# Design review: an antibody Fv against a Mycobacterium avium protein

The surface that the binder covers on this target, a replication-relaxation family protein from Mycobacterium avium, spans several helices, a short loop and neighboring strands. It mixes acidic and basic side chains with histidines and aliphatic groups.

Target sequence: MTTPNTGGSDRLHVVLLRLLADHHNALTTAQLRDLATEDLDRVGGVPLVNEVVYRALRTLLRRGTVRRHRSGGRHVQWSLTPSGRAAVHTESRAQ

Starting Fv: VH: QVQLVQSGAEVKKPGASVKVSCRASGYTFTSNAISWVRQAPGQGLEWMGWINPNTGNTDYSQKLQGRVTMTTDTSTNTVYMELRTLQSDDTAVYYCARLNFNKDKGSWHGSMDVWGQGTTVTVSS VL: DVVMTQSPLSLPVTLGQPASISCRSSQSLSEIFGRNRLNWFQQGPGQSPRRLIYKASNRDSGVPDRFSGSGSGTDFTLKISRVEAEDVGVYYCMQRFGGRDTFGGGTKVEIK

Predicted structure:
Amino acid sequence: MTTPNTGGSDRLHVVLLRLLADHHNALTTAQLRDLATEDLDRVGGVPLVNEVVYRALRTLLRRGTVRRHRSGGRHVQWSLTPSGRAAVHTESRAQ
Amino acid sequence: QVQLVQSGAEVKKPGASVKVSCRASGYTFTSNAISWVRQAPGQGLEWMGWINPNTGNTDYSQKLQGRVTMTTDTSTNTVYMELRTLQSDDTAVYYCARLNFNKDKGSWHGSMDVWGQGTTVTVSS
Amino acid sequence: DVVMTQSPLSLPVTLGQPASISCRSSQSLSEIFGRNRLNWFQQGPGQSPRRLIYKASNRDSGVPDRFSGSGSGTDFTLKISRVEAEDVGVYYCMQRFGGRDTFGGGTKVEIK
């Protein structure tokens, strides 16, 4: 990815999908924020807080690329759908 | 203690299929993905794919796509790897390995931290 | 798929001397966010592999500080500052990208 996203969401969406692919486990919003903060704090100066990450995940949920799981705790977990895995592989080839 | 115990050695003819099992114990089975890696005699490691028993998600190496299927049985804490249409170059030791997702030194990472003992599959005419 | 190429294939080393193993990827591993998703594994004779280095330069728990990893983009290096007898084995680089793992061909370290 060579162009900044003025809405801030497209880069975060790509990173979240890749994180879910690379870590193989269902991850909480906070885990994804922590992982994305390691990668994205530098990208556009936009702070990564849970709300921003959660909204991005809700968008990915609407697109059908992630799904939500109930855990035994209060926090939902997220994983890729088959569509989300296909999207990650397509983007990997384009880079 | 965490253990991955694999099924015994197999001898197969070209064209047949093999299904190797990997039984997990000592941890919550659905909390971690399981990877499969094979090693031909005198050769290096080749990643085959993984399965997450919590989500049912799988991904396979491009080379093996279409020939490999991974499944789980959560009632027995077991992962299965099936490789179809065997050829002689499928002769290898097949390993299962647990992907353990941990926070270490402030950073999250996955690790193939526990490996099965290996299952030798020999394909000969 | 990403292809990982290791060199040398065989590395005989005198005990106590340094060793250096190279790994090159067919695509940059330092993506848009500067992450190096390169791991190093060690497999002793008759043993299952174990991880030494993750994210190109981070030693795994319990790994001696004589092991160090470096590099970015397409070129990565594992160094052993002073080879000990227990370091004999085969070393593999591995990358994880898009949820898929690719190992290098391996470098056999042996004491001469």

All structures and binding outcomes here are computational estimates, and none has been measured. Binder residues are marked heavy or light, and all others belong to the target. Numbering is sequential along each chain and follows no antibody scheme. In each trial, a script makes changes to the incumbent, the best design so far.

## The CDR3 loops and their neighbors

The starting Fv has no reliably modelled position on the target, so it offers no contacts to reason from.

Trial 1 is the mutant heavy G106R/light R100Q; predicted target binding is diminished. CDR-H3 trades a flexible glycine for a positive charge, while CDR-L3 loses one. Neither design docks convincingly, so the cause is unknown.

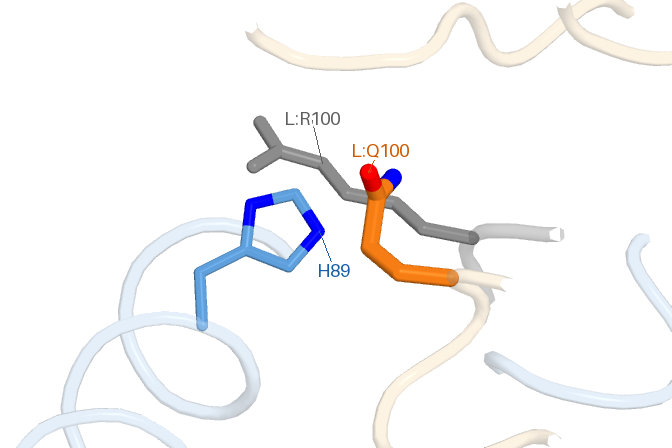
Light R100Q is shown with target His89, with the old side chain in gray, the new one in orange and the target in blue. Dashes in these pictures mark polar contacts in a single prediction; the description keeps to bonds found in a majority of the models.

Trial 2 checks heavy S107F/light F97V in silico, and it looks like a downgrade in predicted binding. An aromatic ring enters CDR-H3 and another leaves CDR-L3, but the placement is too uncertain to blame either change.

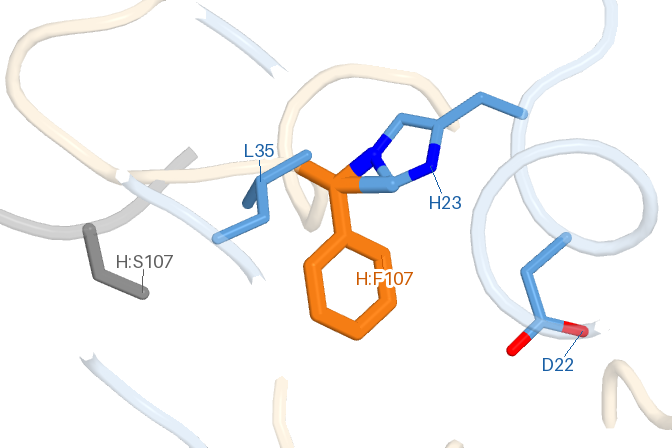
Heavy S107F is shown with target Asp22, His23 and Leu35, with the old binder laid onto the new pose.

In trial 3, heavy H109M/light R100N is examined, and modelled binding is diminished by it. Both variants lacking light Arg100 fare worse, but each carries another change and neither yields dependable contacts.

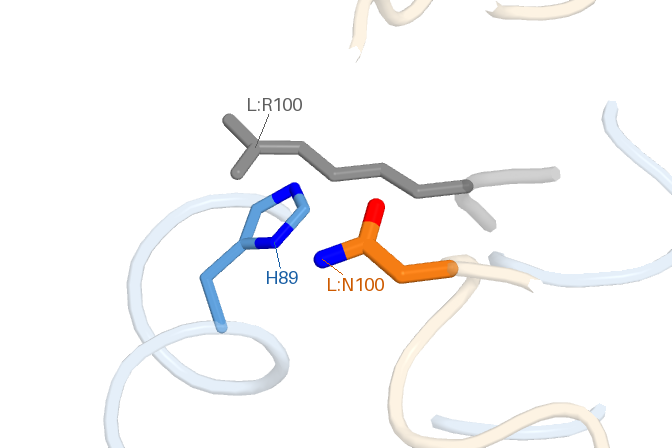
Light R100N is shown with target His89.

Trial 4 computes heavy W50L/light K55E against the incumbent; the predicted outcome is negative for binding. CDR-H2 loses a broad ring and a charge in CDR-L2 is reversed, with no trustworthy structure to show which matters.

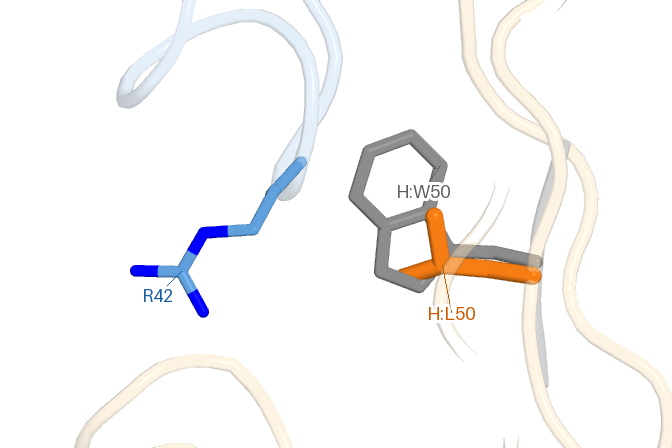
Heavy W50L is shown with target Arg42, with the old binder laid onto the new pose.

Trial 5 is the mutant heavy S31L/heavy N52V/light K55R; expected binding is diminished. Small polar residues in CDR-H1 and CDR-H2 turn hydrophobic, while CDR-L2 keeps its charge. The docking stays unsettled and offers no explanation.

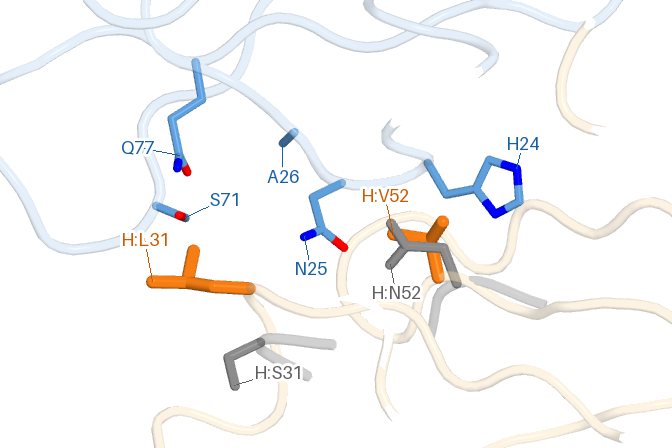
Heavy N52V and heavy S31L are shown with target His24, Asn25, Ala26, Ser71 and Gln77.

Trial 6 checks light R96T, which looks like a computed downgrade. This lone change suggests that arginine's length or charge is useful in CDR-L3, although no reliable contacts show how.

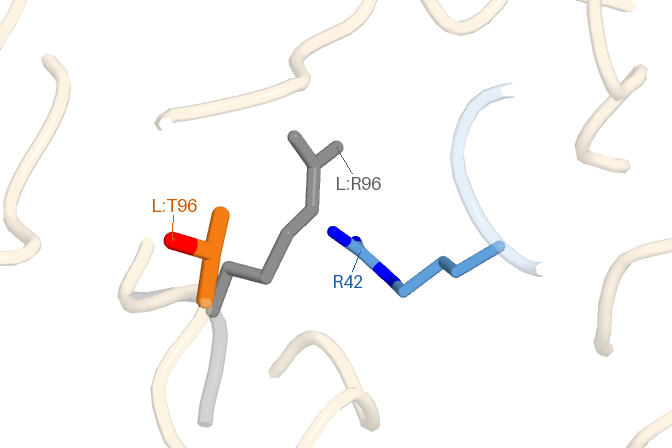
Light R96T is shown with target Arg42, with the old binder laid onto the new pose.

In trial 7, heavy A33S/heavy N100Y/light G98L is examined. Predicted binding is enhanced, and this design replaces the start as the incumbent. The Fv now has a defined position. Light Leu98 in CDR-L3 rests against Arg18, Ala21 and Val88, and its backbone hydrogen-bonds to Asp22. Heavy Ser33 only grazes His24 and Asn25, and heavy Tyr100 makes no consistent contact. The leucine plausibly helps by covering nonpolar helical surface that glycine cannot reach, but the trial does not separate the three changes.

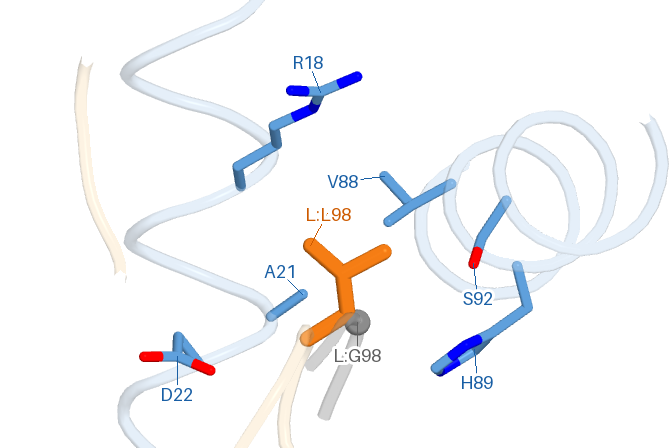
Light G98L is shown with target Arg18, Ala21, Asp22, Val88, His89 and Ser92.

## The His23 to Leu27 loop and the flanking helices

Trial 8 computes heavy F101L/light S30L against the incumbent; the outcome is strongly negative for predicted binding. In the incumbent, heavy Phe101 of CDR-H3 lies across His23, Asn25 and Leu27, while light Ser30 of CDR-L1 brushes Arg18 and Arg42. The variant can no longer be placed reliably. Losing the ring and putting a hydrophobic group beside arginines could both contribute.

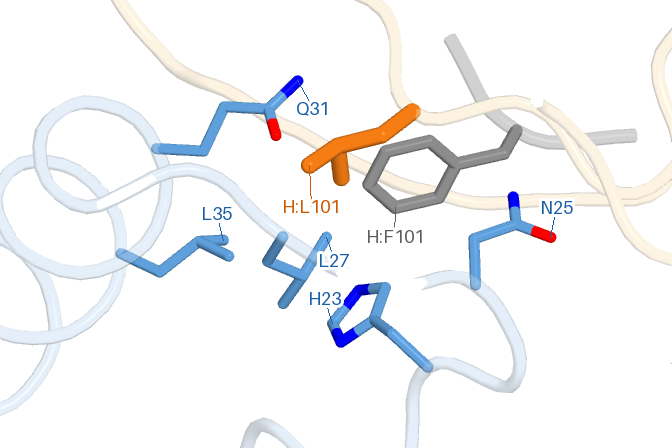
Heavy F101L is shown with target His23, Asn25, Leu27, Gln31 and Leu35.

Trial 9 is the mutant heavy T55N/D59I; modelled binding is greatly diminished, and the docking becomes uncertain. Before these CDR-H2 changes, heavy Thr55 just reaches Ala26 and heavy Asp59 sits against Arg85. Removing a negative charge beside that arginine is a plausible cost, though heavy T55N may share the blame.

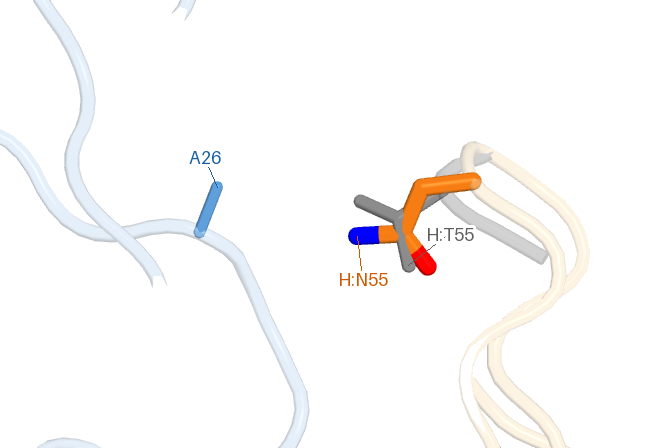
Heavy T55N is shown with target Ala26, with the variant laid onto the earlier design's pose.

Trial 10 checks heavy F101L alone, and it looks like a predicted downgrade. Leucine keeps contact with His23 but lets go of Asn25 and Leu27, and light Arg35 loses its salt bridge to Asp39. The flat phenyl ring apparently spans this loop better. The drop is smaller than in trial 8, which suggests that light S30L adds to the harm there.

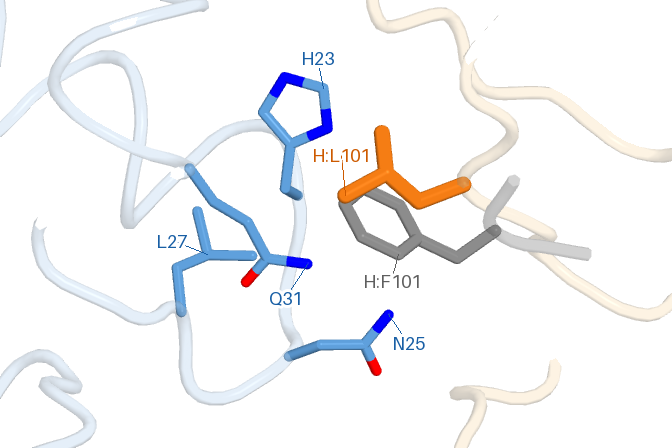
Heavy F101L is shown with target His23, Asn25, Leu27 and Gln31.

In trial 11, light E31D/F33N is examined, and computed binding is sharply diminished. In the incumbent's CDR-L1, light Glu31 skims Arg11, Asp39, Arg42 and Val43, while light Phe33 presses against Arg18 and Asp22. The variant has no dependable placement. The shorter acid, the missing aromatic surface or both could be responsible.

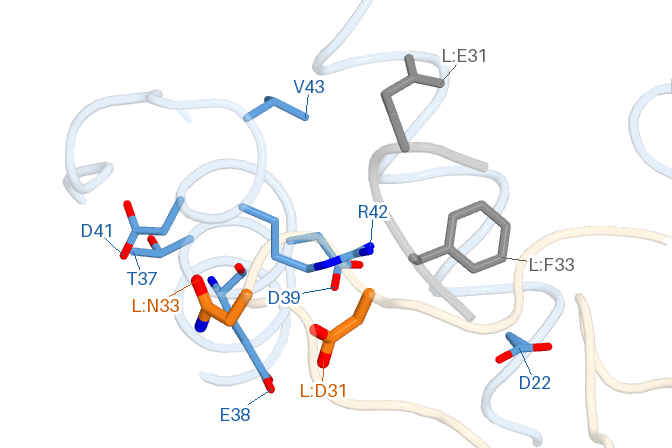
Light E31D/F33N is shown with target Asp22, Thr37, Glu38, Asp39, Asp41, Arg42 and Val43, with the variant laid onto the earlier design's pose.

Trial 12 computes heavy N52Q against the incumbent; predicted binding is about flat, and the change is not kept. The longer amide in CDR-H2 retains the hydrogen bond to the His24 backbone and adds contact with Asn25. Heavy Ser33 also gains a bond to the His24 backbone. However, light Ile32 leaves Val15, and light Arg35 loses its packing against Glu38 and its bond to that residue's backbone. The gains and losses appear to cancel.

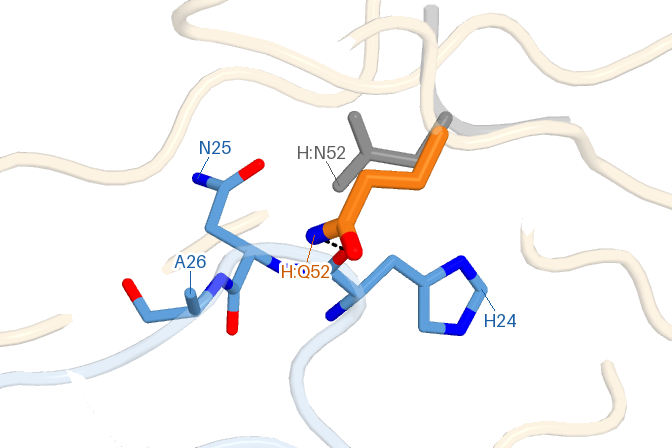
Heavy N52Q is shown with target His24, Asn25 and Ala26.

Trial 13 is the mutant heavy S107Q; expected binding is roughly preserved, and the incumbent stays. Serine's hydrogen bond to Glu38 gives way to glutamine packing against the same residue. Light Phe97 picks up Ser92, while light Ile32 and light Arg35 lose the same contacts as in trial 12. This CDR-H3 position seems to tolerate either polar side chain.

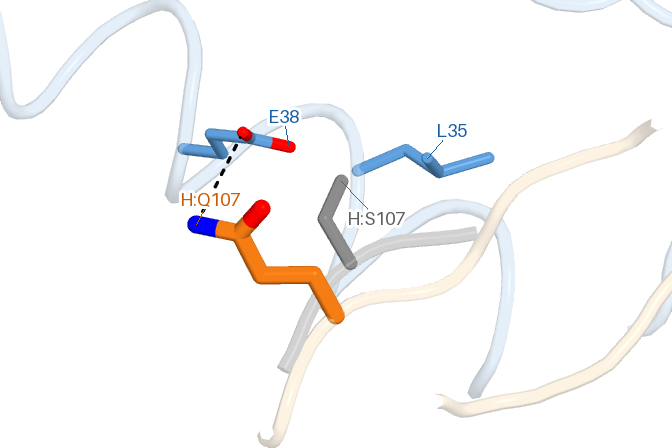
Heavy S107Q is shown with target Leu35 and Glu38.

Trial 14 checks heavy F101I, which looks like a downgrade in modelled binding. Isoleucine holds His23 and Asn25 but misses Leu27. Heavy Ser33 and the heavy Leu99 backbone gain hydrogen bonds to Asn25, and heavy Asp59 gains a salt bridge to Arg85. Meanwhile, heavy Trp50 comes off Arg85, light Ile32 off Val15 and light Arg96 off His24. Both aliphatic replacements lose Leu27 and fare worse, so the reach of the phenyl ring probably matters.

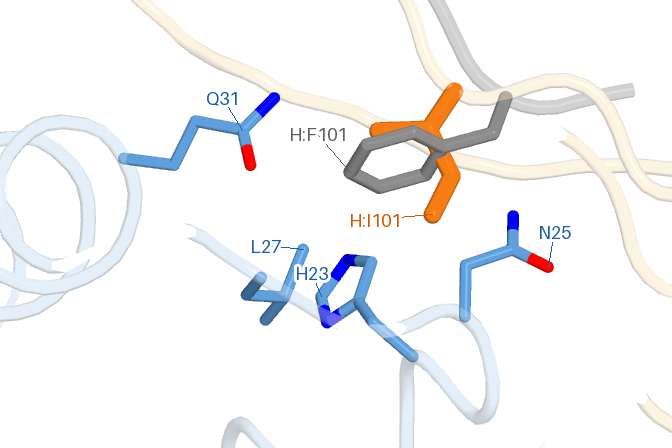
Heavy F101I is shown with target His23, Asn25, Leu27 and Gln31.

In trial 15, light E31D is examined alone. Predicted binding is greatly diminished, and the Fv loses its settled position. The charge is unchanged and the side chain is just one methylene shorter, yet this could account for trial 11 without light F33N. The glancing contacts of light Glu31 do not explain so large an effect.

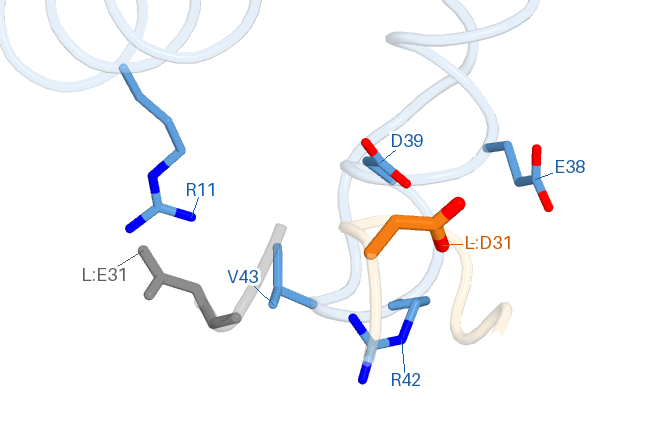
Light E31D is shown with target Arg11, Glu38, Asp39, Arg42 and Val43, with the variant laid onto the earlier design's pose.

Trial 16 computes light L98I against the incumbent; the predicted outcome is strongly negative for binding. Leucine fits against Arg18, Ala21 and Val88 with its backbone bonded to Asp22, whereas the isoleucine variant has no credible docking. The two are isomers, so shape is the likely issue. Branching next to the backbone may spoil the fit or distort CDR-L3.

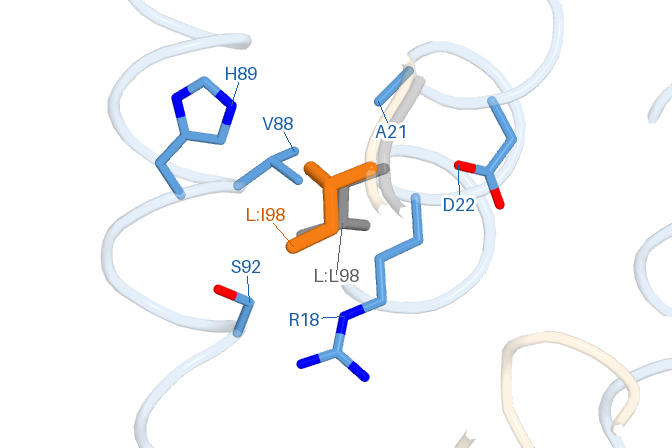
Light L98I is shown with target Arg18, Ala21, Asp22, Val88, His89 and Ser92.

## The strands and the polar patch from Asp22 to Asn25

Trial 17 is the mutant heavy N57D/light R37Y; predicted binding is enhanced, and both changes carry forward. Heavy Asn57 in CDR-H2 has only faint contact with Ser79, Leu80 and Arg85, whereas aspartate forms a salt bridge with Arg67. In CDR-L1, the salt bridge from light Arg37 to Asp22 gives way to a tyrosine that lies against Asp22 and His23 and hydrogen-bonds to His23.

Elsewhere, heavy Ser33 gains a bond to the His24 backbone, and light Phe33 shifts from Asp22 to Val14 and Val15. Light Ile32 leaves Val15, and light Arg35 loses its bond to the Glu38 backbone. The new charge pair and the aromatic contact could each help, but neither is tested alone.

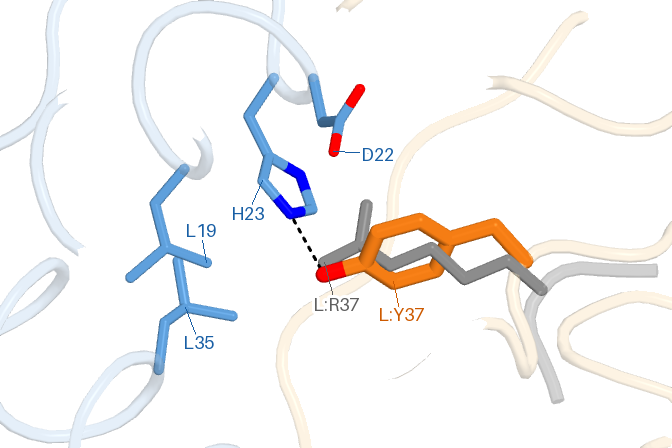
Light R37Y is shown with target Leu19, Asp22, His23 and Leu35.

Trial 18 checks heavy G110E in silico; it looks like a predicted upgrade and becomes the incumbent. Glycine at this CDR-H3 position scarcely reaches His23. Glutamate lies against His23 and His24 and hydrogen-bonds to the backbone of His24 and Asn25, as well as to the Asn25 side chain. Heavy Ser33 and the heavy Leu99 backbone also gain bonds to Asn25, and heavy Phe101 extends to Gln31. Heavy Asn52 loses its bond to the His24 backbone, and light Phe33 leaves Val14. The benefit probably comes from a carboxylate accepting hydrogen bonds from the loop's NH groups.

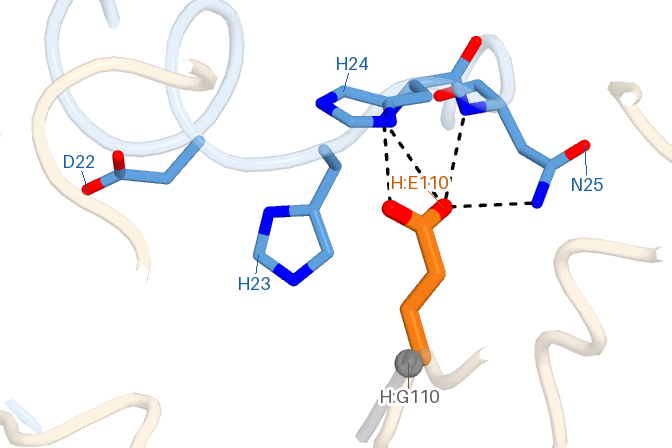
Heavy G110E is shown with target Asp22, His23, His24 and Asn25.

## The whole interface

The best design is that of trial 18, carrying heavy A33S/N57D/N100Y/G110E and light R37Y/G98L. Its predicted binding is far better than the starting Fv's, and its interface is modelled with confidence.

Final Fv: VH: QVQLVQSGAEVKKPGASVKVSCRASGYTFTSNSISWVRQAPGQGLEWMGWINPNTGDTDYSQKLQGRVTMTTDTSTNTVYMELRTLQSDDTAVYYCARLYFNKDKGSWHESMDVWGQGTTVTVSS VL: DVVMTQSPLSLPVTLGQPASISCRSSQSLSEIFGRNYLNWFQQGPGQSPRRLIYKASNRDSGVPDRFSGSGSGTDFTLKISRVEAEDVGVYYCMQRFLGRDTFGGGTKVEIK

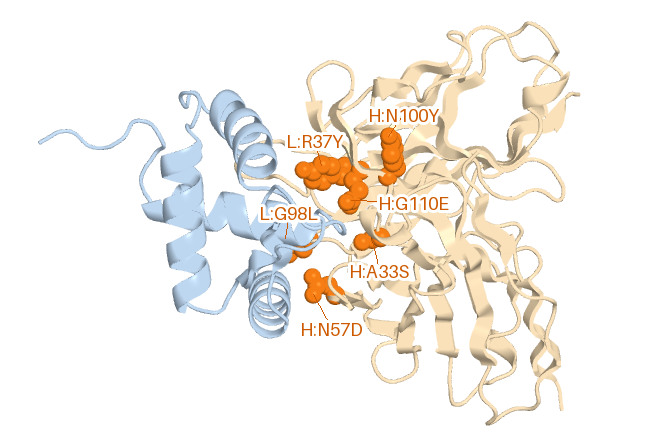
The final complex is shown with the target in pale blue, the binder in pale orange and the side chains that differ from the start as orange spheres.

The predictions favor a binder that surrounds the target's Asp22 to Asn25 stretch with hydrogen-bond partners and aromatic rings. Heavy Glu110 supplies the acceptor, supported by the small hydroxyl side chain of heavy Ser33, while light Arg96 bonds to His24 and the Asp22 backbone. Heavy Phe101, heavy Trp50 and light Tyr37 supply the rings. Beside them, the patch of Arg18, Ala21 and Val88 favors leucine at light 98.

Farther out, the modelled charges are complementary. Heavy Asp57 pairs with Arg67, heavy Lys103 with Asp34, and light Arg35 with Glu38 and Asp39, though no trial isolates these positions.

The firmest evidence, from single changes, favors heavy Phe101, heavy Glu110, light Glu31, light Arg96 and light Leu98. Glutamine is tolerated at heavy 52 and heavy 107 without predicted gain. The predictions argue against leucine or isoleucine at heavy 101, threonine at light 96 and the heavy T55N/D59I pair. They also warn against assuming that a similar side chain is safe, since light E31D and light L98I each bring a large loss in predicted binding.